User: The target is a bacterial KTSC domain-containing protein: MPSTVIRRFVYDEMEENLWVEFTTGRRYVYSGVPHEVADAFRGAFAKGVYFNTRIRDRFPYREIVHEHPQAETQS

The starting antibody Fv, numbered sequentially along each chain, is: VH: EVQLVESGAEVKKPGSSVKVSCKASGGTLSNSFISWVRQAPGQGLEWMGRILIAFGPARYAQKFQGRVTITADESTSTAYMELSSLRSEDTAVYYCARNGPGPRQRIFQYWGQGTTVTVSS VL: QSALTQPASVSGSLGQSVTISCTGTSSVNLKSNYVSWYQQHPGKAPNLMIYDSNRASGVSNRFSGSKSGNTASLTISGLQAEDEADYYCSSFGRGKRWVFGGGTKLTVL

Co-folded model of the target and the binder:
């Protein structure tokens, strides 16, 4: 059983990024998350269960070690 | 109602920097994108960059990369835009704008009143 | 050298209709992207009018937006004096960045 409890999350529609903060204070960004997956996550009754089964090991991710990192540039 | 209030007008010399603030009231800012858009006198609107307040990072237009830094303070509901190495062509009104929620993240739903920055020697 | 092309000016008489065009360039294809429209009166911040084909809250039904291929259009019917303003289209372009058209000055005669 995952012990991770989600404190809050935000889905970036434009970049298809799901930003997640856990109650431990750790933060992650999940890349390439389709809009329908993000909607299902938002509507899930047991958000932790949905995350662990449909998101955690299904999409590329990285941990955010700085609360306000410098942006990457694209043209 | 959501309101965005920007800091006051600035007069700067070439080569210096300016930092404009944008304070949000009415509604939660923590899940919001704040964009910065400028308008030179008699010219059109130009997108500079944006930030997701709660998580970052900022994303910048290529034209401003290396000169602009966008930051936020979630505890004060305030976003900041700092533009360095100022030139006379940076004279403009600088607007902050808040994107809509969810699917409306593609539009600029709320705008600040604008901050006039004048760069002259 | 805007990524979206708008006419510099358009005019119409009171009570008439006008259409302002916004055409994508090689860097922004409007066929697959949403287009929004903003009105700006002198000395004021821009104001959202149209988002795709939807009117923003409080916007008169005299304003409508449409899109055909790579061209979006803002149509204003029943022109009134207060419609005299600058109008900008905007879209989300390649490279995940926003672009604005160059703006159209509407004159009401």
């Amino acid at each position: 059983m995952p012990s991770t409890v989600i404190r809050r999350f935000v889905y970036d529609e434009m970049e298809e990024n799901l930003w997640v903060e856990f109650t431990t204070g750790r933060r992650y960004v999940y890349s390439g998350v389709p809009h329908e997956v993000a909607d299902a996550f938002r509507g899930a009754f047991a958000k932790g269960v949905y995350f662990n089964t449909r998101i955690r090991d299904r999409f590329p991710y990285r941990e955010i070690v700085h609360e306000h990192p410098q942006a990457e540039t694209q043209s | 109602e959501v309101q965005l209030v920007e800091s006051g007008a600035e007069v700067k010399k070439p080569g210096s920097s300016v930092k404009v603030s944008c304070k949000a009231s009415g509604g939660t800012l923590s899940n919001s994108f704040i964009s910065w858009v400028r308008q030179a006198p008699g010219q059109g609107l130009e997108w500079m960059g944006r930030i997701l307040i709660a998580f970052g990072p900022a994303r910048y237009a290529q034209k401003f990369q290396g000169r602009v830094t966008i930051t936020a303070d979630e505890s004060t509901s305030t976003a900041y835009m700092e533009l360095s190495s100022l030139r006379s062509e940076d004279t403009a009104v600088y607007y902050c704008a808040r994107n809509g929620p969810g699917p409306r993240q593609r539009i600029f739903q709320y705008w600040g009143q604008g901050t006039t920055v004048t760069v002259s020697s | 050298q805007s990524a979206l092309t708008q006419p510099a000016s358009v005019s119409g008489s009171l009570g008439q209709s006008v259409t302002i065009s916004c055409t994508g360039t090689s860097s922004v294809n409007l066929k697959s992207n949403y287009v929004s429209w903003y009105q700006q009166h002198p000395g004021k911040a821009p104001n959202l009018m149209i988002y795709d084909s939807n009117r923003a809250s409080g916007v008169s039904n005299r304003f409508s937006g449409s899109k055909s291929g790579n061209t979006a259009s803002l149509t204003i019917s029943g022109l009134q004096a207060e419609d005299e303003a600058d109008y900008y289209c905007s879209s989300f372009g390649r490279g995940k960045r926003w672009v604005f058209g160059g703006g159209t000055k509407l004159t009401v005669l």

Expert: Every structure and binding outcome here comes from computational prediction, not measurement.

User: VH Phe33 rests against target Asp12. What does Phe33Trp do?

Expert: The variant ranks about the same, so the starting design remains the parent. The pose shifts and tryptophan touches target Val10 as well as Asp12, but the larger ring brings no evident advantage.

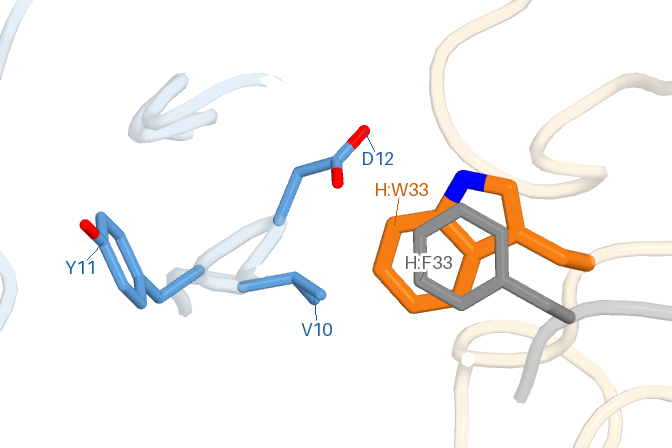
VH Phe33Trp beside target Val10, Tyr11 and Asp12, with the old side chain gray, the new one orange and target residues blue. The close-ups each come from a single predicted structure, whose polar contacts are dashed; the text counts only contacts that most of the models share.

User: What about VH Ala58Phe? The alanine only grazes target Ala71 and Glu72.

Expert: Predicted binding hardly changes, and the edit is dropped. In a shifted pose, the phenylalanine finds no lasting partner on the target.

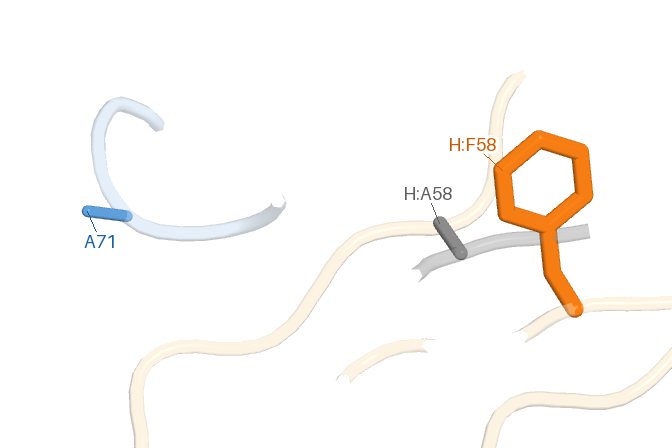
VH Ala58Phe near target Ala71.

User: VH Pro103, in CDR-H3, just brushes target Glu13. How does Pro103Lys fare?

Expert: It is predicted to bind better and becomes the parent. Lysine forms a salt bridge with target Glu13, so pairing opposite charges is the likely benefit. The pose also shifts: VH Phe33 meets target Met14, and VH Arg106 hydrogen-bonds to the backbone of target Glu13.

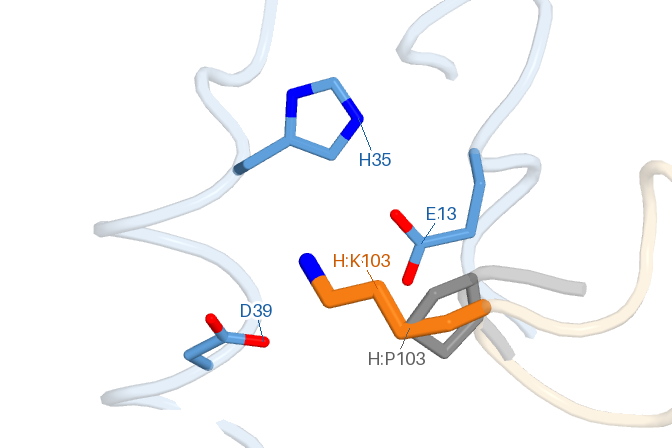
VH Pro103Lys with target Glu13, His35 and Asp39.

User: Neither VH Ala58 nor VL Arg97 steadily touches the target in this parent. What happens with VH Ala58Thr plus VL Arg97Thr?

Expert: The pair ranks better, and both edits carry forward. Neither threonine holds a target contact. As the pose shifts, VH Arg59 stops packing against target Glu15 and VH Arg106 loses its hydrogen bond. The contacts do not explain the gain, and neither edit can be credited alone.

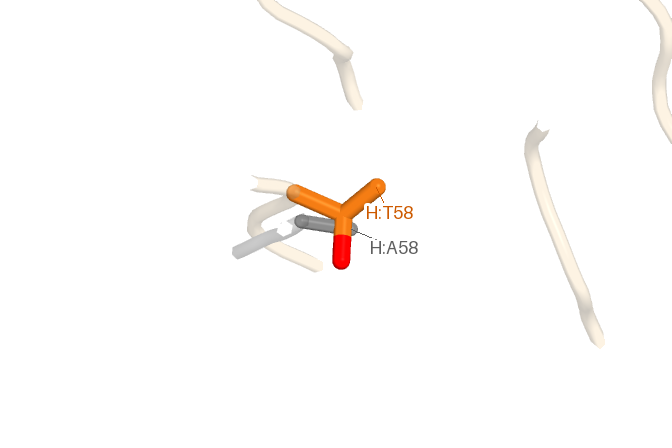
VH Ala58Thr, with no target residue close enough to draw.

User: VL Lys96 lies against target Glu15. Does Lys96Asn change anything?

Expert: It ranks level with the parent, which keeps lysine. Asparagine only skims target Met14 and Glu15, suggesting that the lysine's packing contributes little.

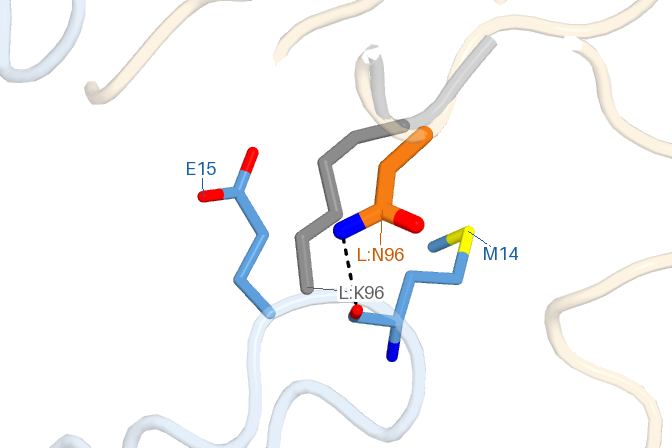
VL Lys96Asn beside target Met14 and Glu15.

User: And VH Asn31Ser, where the CDR-H1 asparagine touches target Val10?

Expert: Expected binding is about the same, so asparagine stays. The shorter serine scarcely reaches target Val10, which suggests this contact is dispensable.

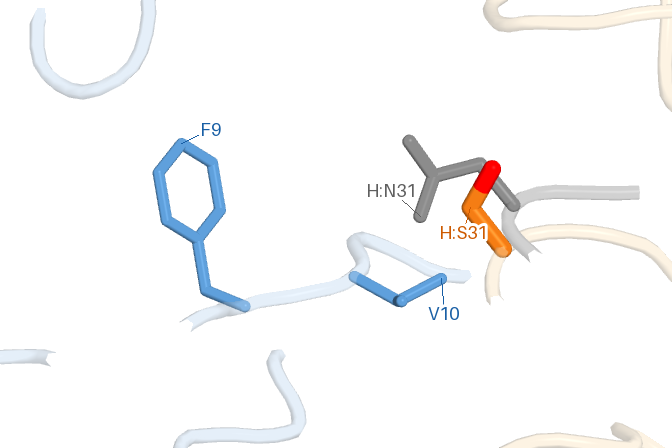
VH Asn31Ser near target Phe9 and Val10.

User: In CDR-H2, VH Ala54 makes a backbone hydrogen bond to target Arg27, while VH Phe55 nestles against target Val10, Trp19, Val20, Glu21 and Arg27. What do Ala54Lys and Phe55Gln do together?

Expert: This variant is expected to be a far weaker binder and is discarded. No reliable pose emerges, so its contacts are unknown. Polar glutamine may be a poor substitute for a ring covering the target's strands, and lysine may be repelled by target Arg27, but the effects cannot be separated.

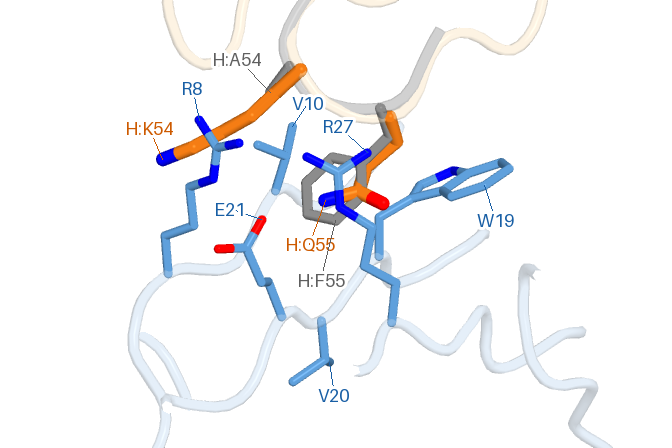
VH Ala54Lys and Phe55Gln laid onto the parent's pose, with target Val10, Trp19, Glu21 and Arg27.

User: How does VH Asn31Val do, given the asparagine's contact with target Val10?

Expert: The ranking barely moves, and the parent stands. Valine also packs against target Val10, so a hydrophobic side chain seems to offer nothing extra here.

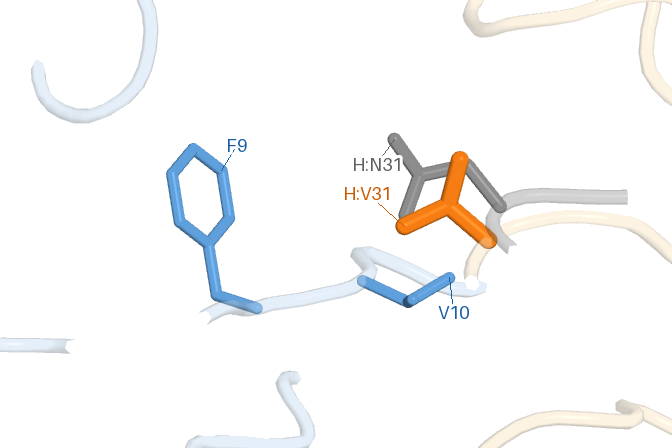
VH Asn31Val near target Phe9 and Val10.

User: VH Phe55 covers the strand patch around target Trp19, and VH Arg106 leans on target Met14. What about Phe55Leu with Arg106Tyr?

Expert: The combination ranks far worse, and neither edit is kept. Tyrosine still touches target Met14. In the shifted pose, leucine contacts target Trp19 and Arg27, with a backbone hydrogen bond to the latter, but misses target Val10, Val20 and Glu21. Losing the broad, flat ring is the likelier cause, though neither edit is isolated.

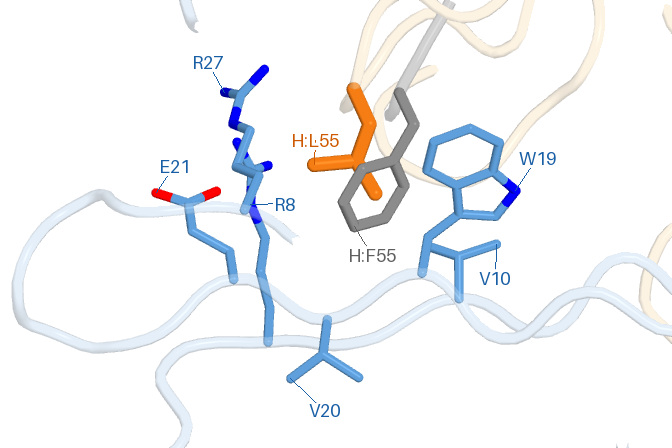
VH Phe55Leu among target Val10, Trp19, Val20, Glu21 and Arg27.

User: VH Gln105 hydrogen-bonds to the backbone of target Tyr11 and Glu13 and touches target Glu13 and Met14. What follows from Gln105Trp?

Expert: It is predicted to bind worse, so glutamine stays. Tryptophan preserves the packing but not the hydrogen bonds, which probably depend on glutamine's amide being both donor and acceptor. CDR-H2 contacts change too: VH Leu52 trades target Trp19 for Asp12, VH Ala54 trades its bond to target Arg27 for packing against target Val10, and VH Phe55 reaches target Arg8.

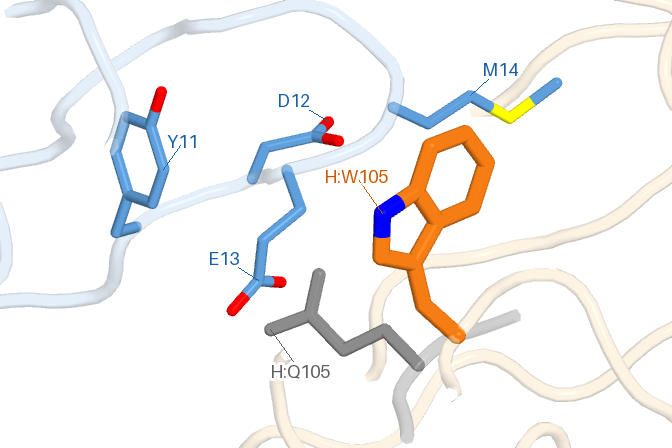
VH Gln105Trp with target Tyr11, Asp12, Glu13 and Met14.

User: VH Asn31 touches target Val10, and VH Pro57 touches target Trp19. How do Asn31Ser and Pro57Ile fare together?

Expert: They rank about even with the parent and are not adopted. Both contacts survive a shift in pose, and VH Lys103 now meets target His35. Isoleucine appears to supply much the same nonpolar surface as proline.

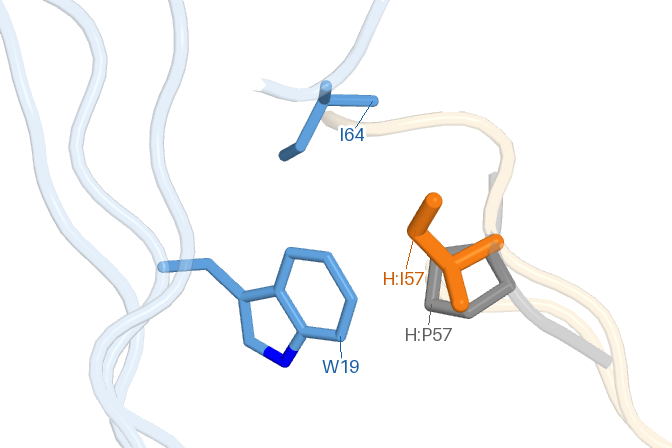
VH Pro57Ile beside target Trp19 and Ile64.

User: What of VH Asn31Met with VH Phe33Asp? The old residues contact target Val10 and Asp12, respectively.

Expert: A weaker binder is expected, and the parent is retained. Neither new residue keeps a stable contact, although VH Lys103 gains target His35 and VH Arg106 forms a salt bridge with target Glu13. Since VH position 31 tolerates other edits, I suspect the swap of a ring for a negative charge near target Asp12, but methionine may contribute.

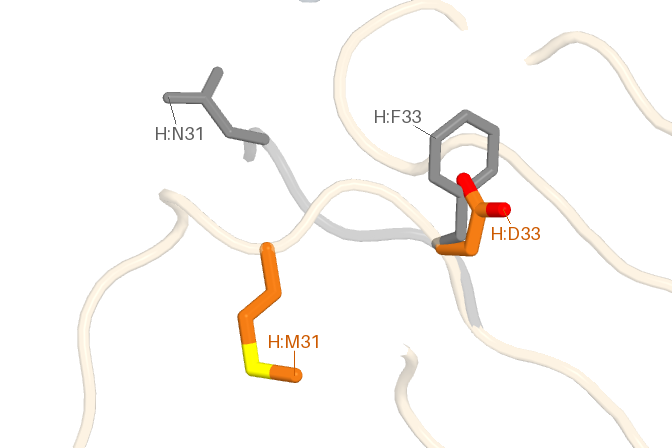
VH Asn31Met and Phe33Asp, with the parent laid onto the new pose and no target residue close enough to draw.

User: VH Arg50 forms salt bridges with target Asp12 and Glu15, and VH Phe55 sits on the patch around target Trp19. What happens with Arg50Lys and Phe55Ile?

Expert: The variant is predicted to bind far worse and is set aside. Lysine maintains the salt bridges, but the pose shifts and isoleucine merely grazes target Trp19, Arg27 and Ile64. This again points to the missing aromatic ring, without proving lysine harmless.

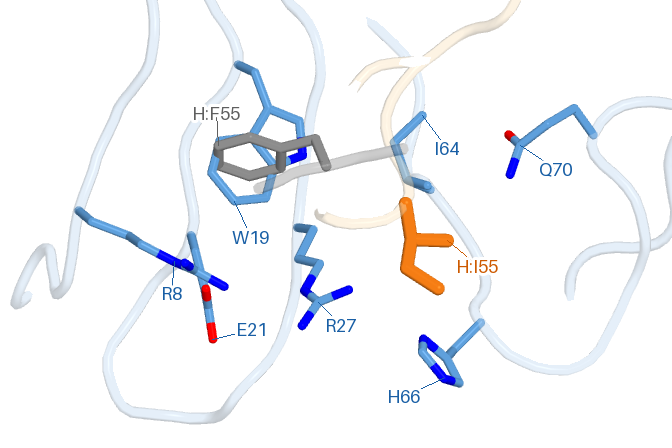
VH Phe55Ile with target residues including Trp19, Glu21, Arg27 and Ile64.

User: VH Arg106 and VL Trp98 both press on target Met14. How does VH Arg106Phe with VL Trp98Phe compare?

Expert: It ranks better and becomes the parent. Both phenylalanines contact target Met14, and VH Phe106 also touches target Glu13. VL Lys96 gains a salt bridge with target Glu15, while VH Arg50 loses its bridge with target Asp12. Aromatic rings suit methionine's flexible, sulfur-containing side chain, so a snugger fit is plausible, but the credit belongs to the pair.

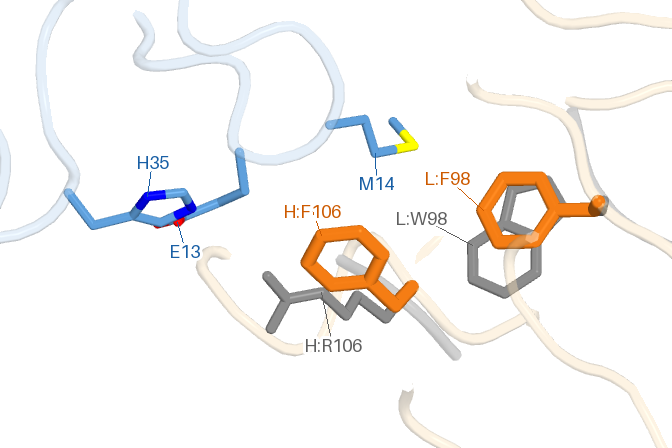
VH Arg106Phe and VL Trp98Phe with target Glu13, Met14 and His35.

User: VL Lys96 now has both packing and a salt bridge with target Glu15. What does Lys96Asn do in this parent?

Expert: Predicted binding is again similar, and lysine remains. Asparagine touches and hydrogen-bonds to target Glu15, which may compensate for the lost charge pair.

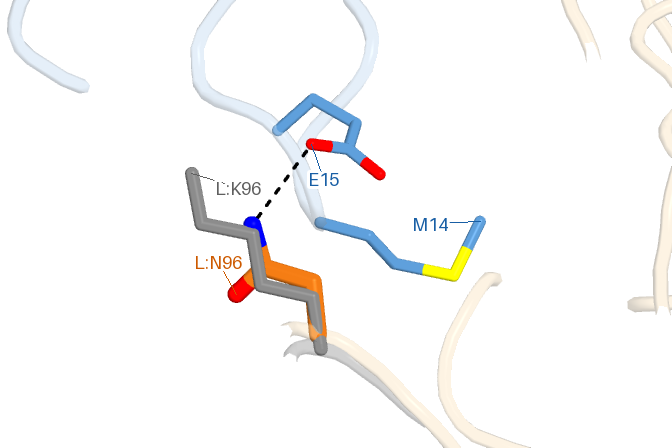
VL Lys96Asn beside target Met14 and Glu15.

User: VH Ile53 has no consistent target contact. What about Ile53Pro?

Expert: It ranks about the same and is not carried forward. Proline does not engage the target either. VH Arg50 switches its salt bridge from target Glu15 to Asp12, and VH Phe33 loses target Met14, apparently at little net cost.

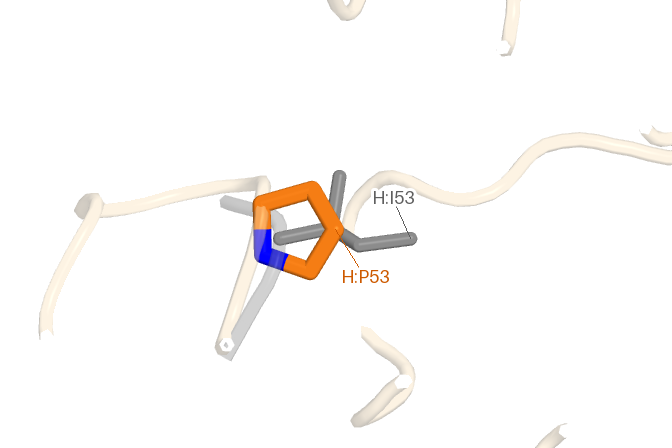
VH Ile53Pro, with no target residue near enough to draw.

User: VL Gly95 lacks a steady target partner, while VL Lys96 pairs with target Glu15. How do Gly95Ser and Lys96Asn do together?

Expert: The variant is expected to bind about as well as the parent, which stays. Serine adds no lasting contact, and asparagine again touches and hydrogen-bonds to target Glu15, so a neutral polar partner seems sufficient.

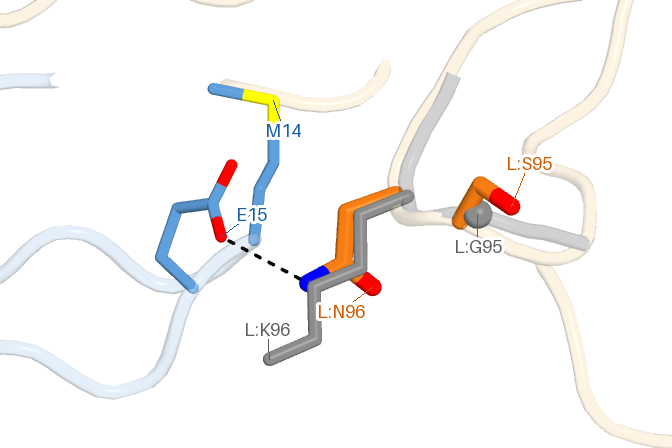
VL Gly95Ser and Lys96Asn near target Met14 and Glu15.

User: VH Leu52 lies against target Val10 and Trp19. What does Leu52Ile do?

Expert: It ranks worse, so leucine is kept. Isoleucine leaves those hydrophobic partners and touches target Asp12 instead. VH Arg50 regains its bridge with target Asp12 and VH Phe55 reaches target Phe9, but these do not compensate. The two side chains are isomers, so branching closer to the backbone probably spoils the fit.

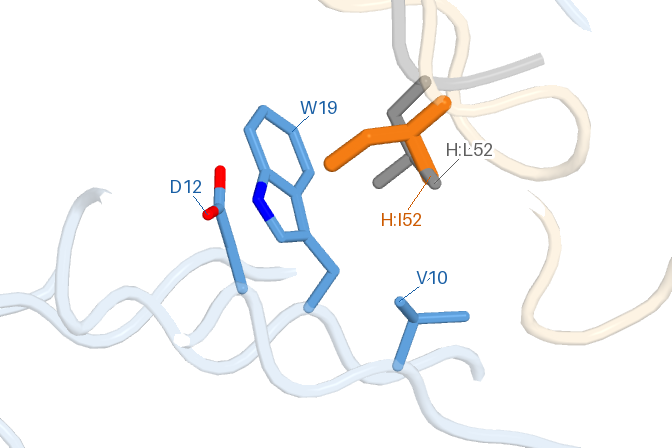
VH Leu52Ile with target Val10, Asp12 and Trp19.

User: Which design is best overall?

Expert: It carries VH Ala58Thr, Pro103Lys and Arg106Phe with VL Arg97Thr and Trp98Phe. It ranks far better than the start and has a confidently predicted interface.

Its sequence is: VH: EVQLVESGAEVKKPGSSVKVSCKASGGTLSNSFISWVRQAPGQGLEWMGRILIAFGPTRYAQKFQGRVTITADESTSTAYMELSSLRSEDTAVYYCARNGPGKRQFIFQYWGQGTTVTVSS VL: QSALTQPASVSGSLGQSVTISCTGTSSVNLKSNYVSWYQQHPGKAPNLMIYDSNRASGVSNRFSGSKSGNTASLTISGLQAEDEADYYCSSFGRGKTFVFGGGTKLTVL

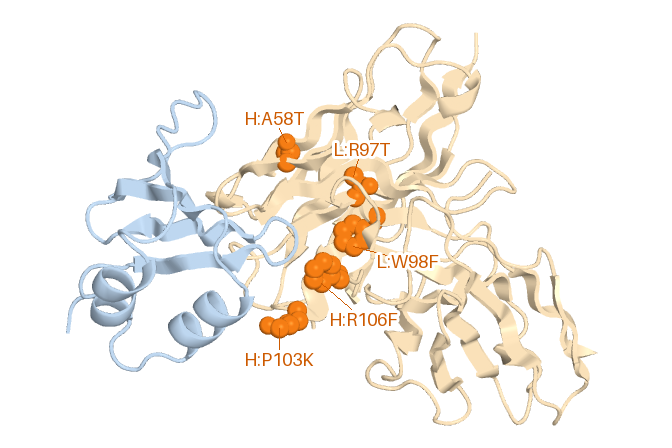
The final complex, with the target pale blue, the binder pale orange and side chains that differ from the start as orange spheres.

User: What does this target want from a binder?

Expert: On the strands around target Val10 and Trp19, the predictions favor hydrophobic side chains of particular shapes: leucine at VH 52 and phenylalanine at VH 55. Every variant replacing that phenylalanine ranks far worse, though each includes another edit.

Along the neighboring target loop, they favor VH Gln105 for hydrogen bonds to the backbone, and phenylalanines at VH 106 and VL 98 together against target Met14. Positive charges suit the target's acids: in the final model, VH Lys103 pairs with target Glu13 and Asp39, and VH Arg50 and Arg59 with target Glu15.

VH 31 and VL 96 appear tolerant. The predictions argue against losing the ring at VH 55, isoleucine at VH 52, tryptophan at VH 105 and, less certainly, an acid at VH 33 near target Asp12.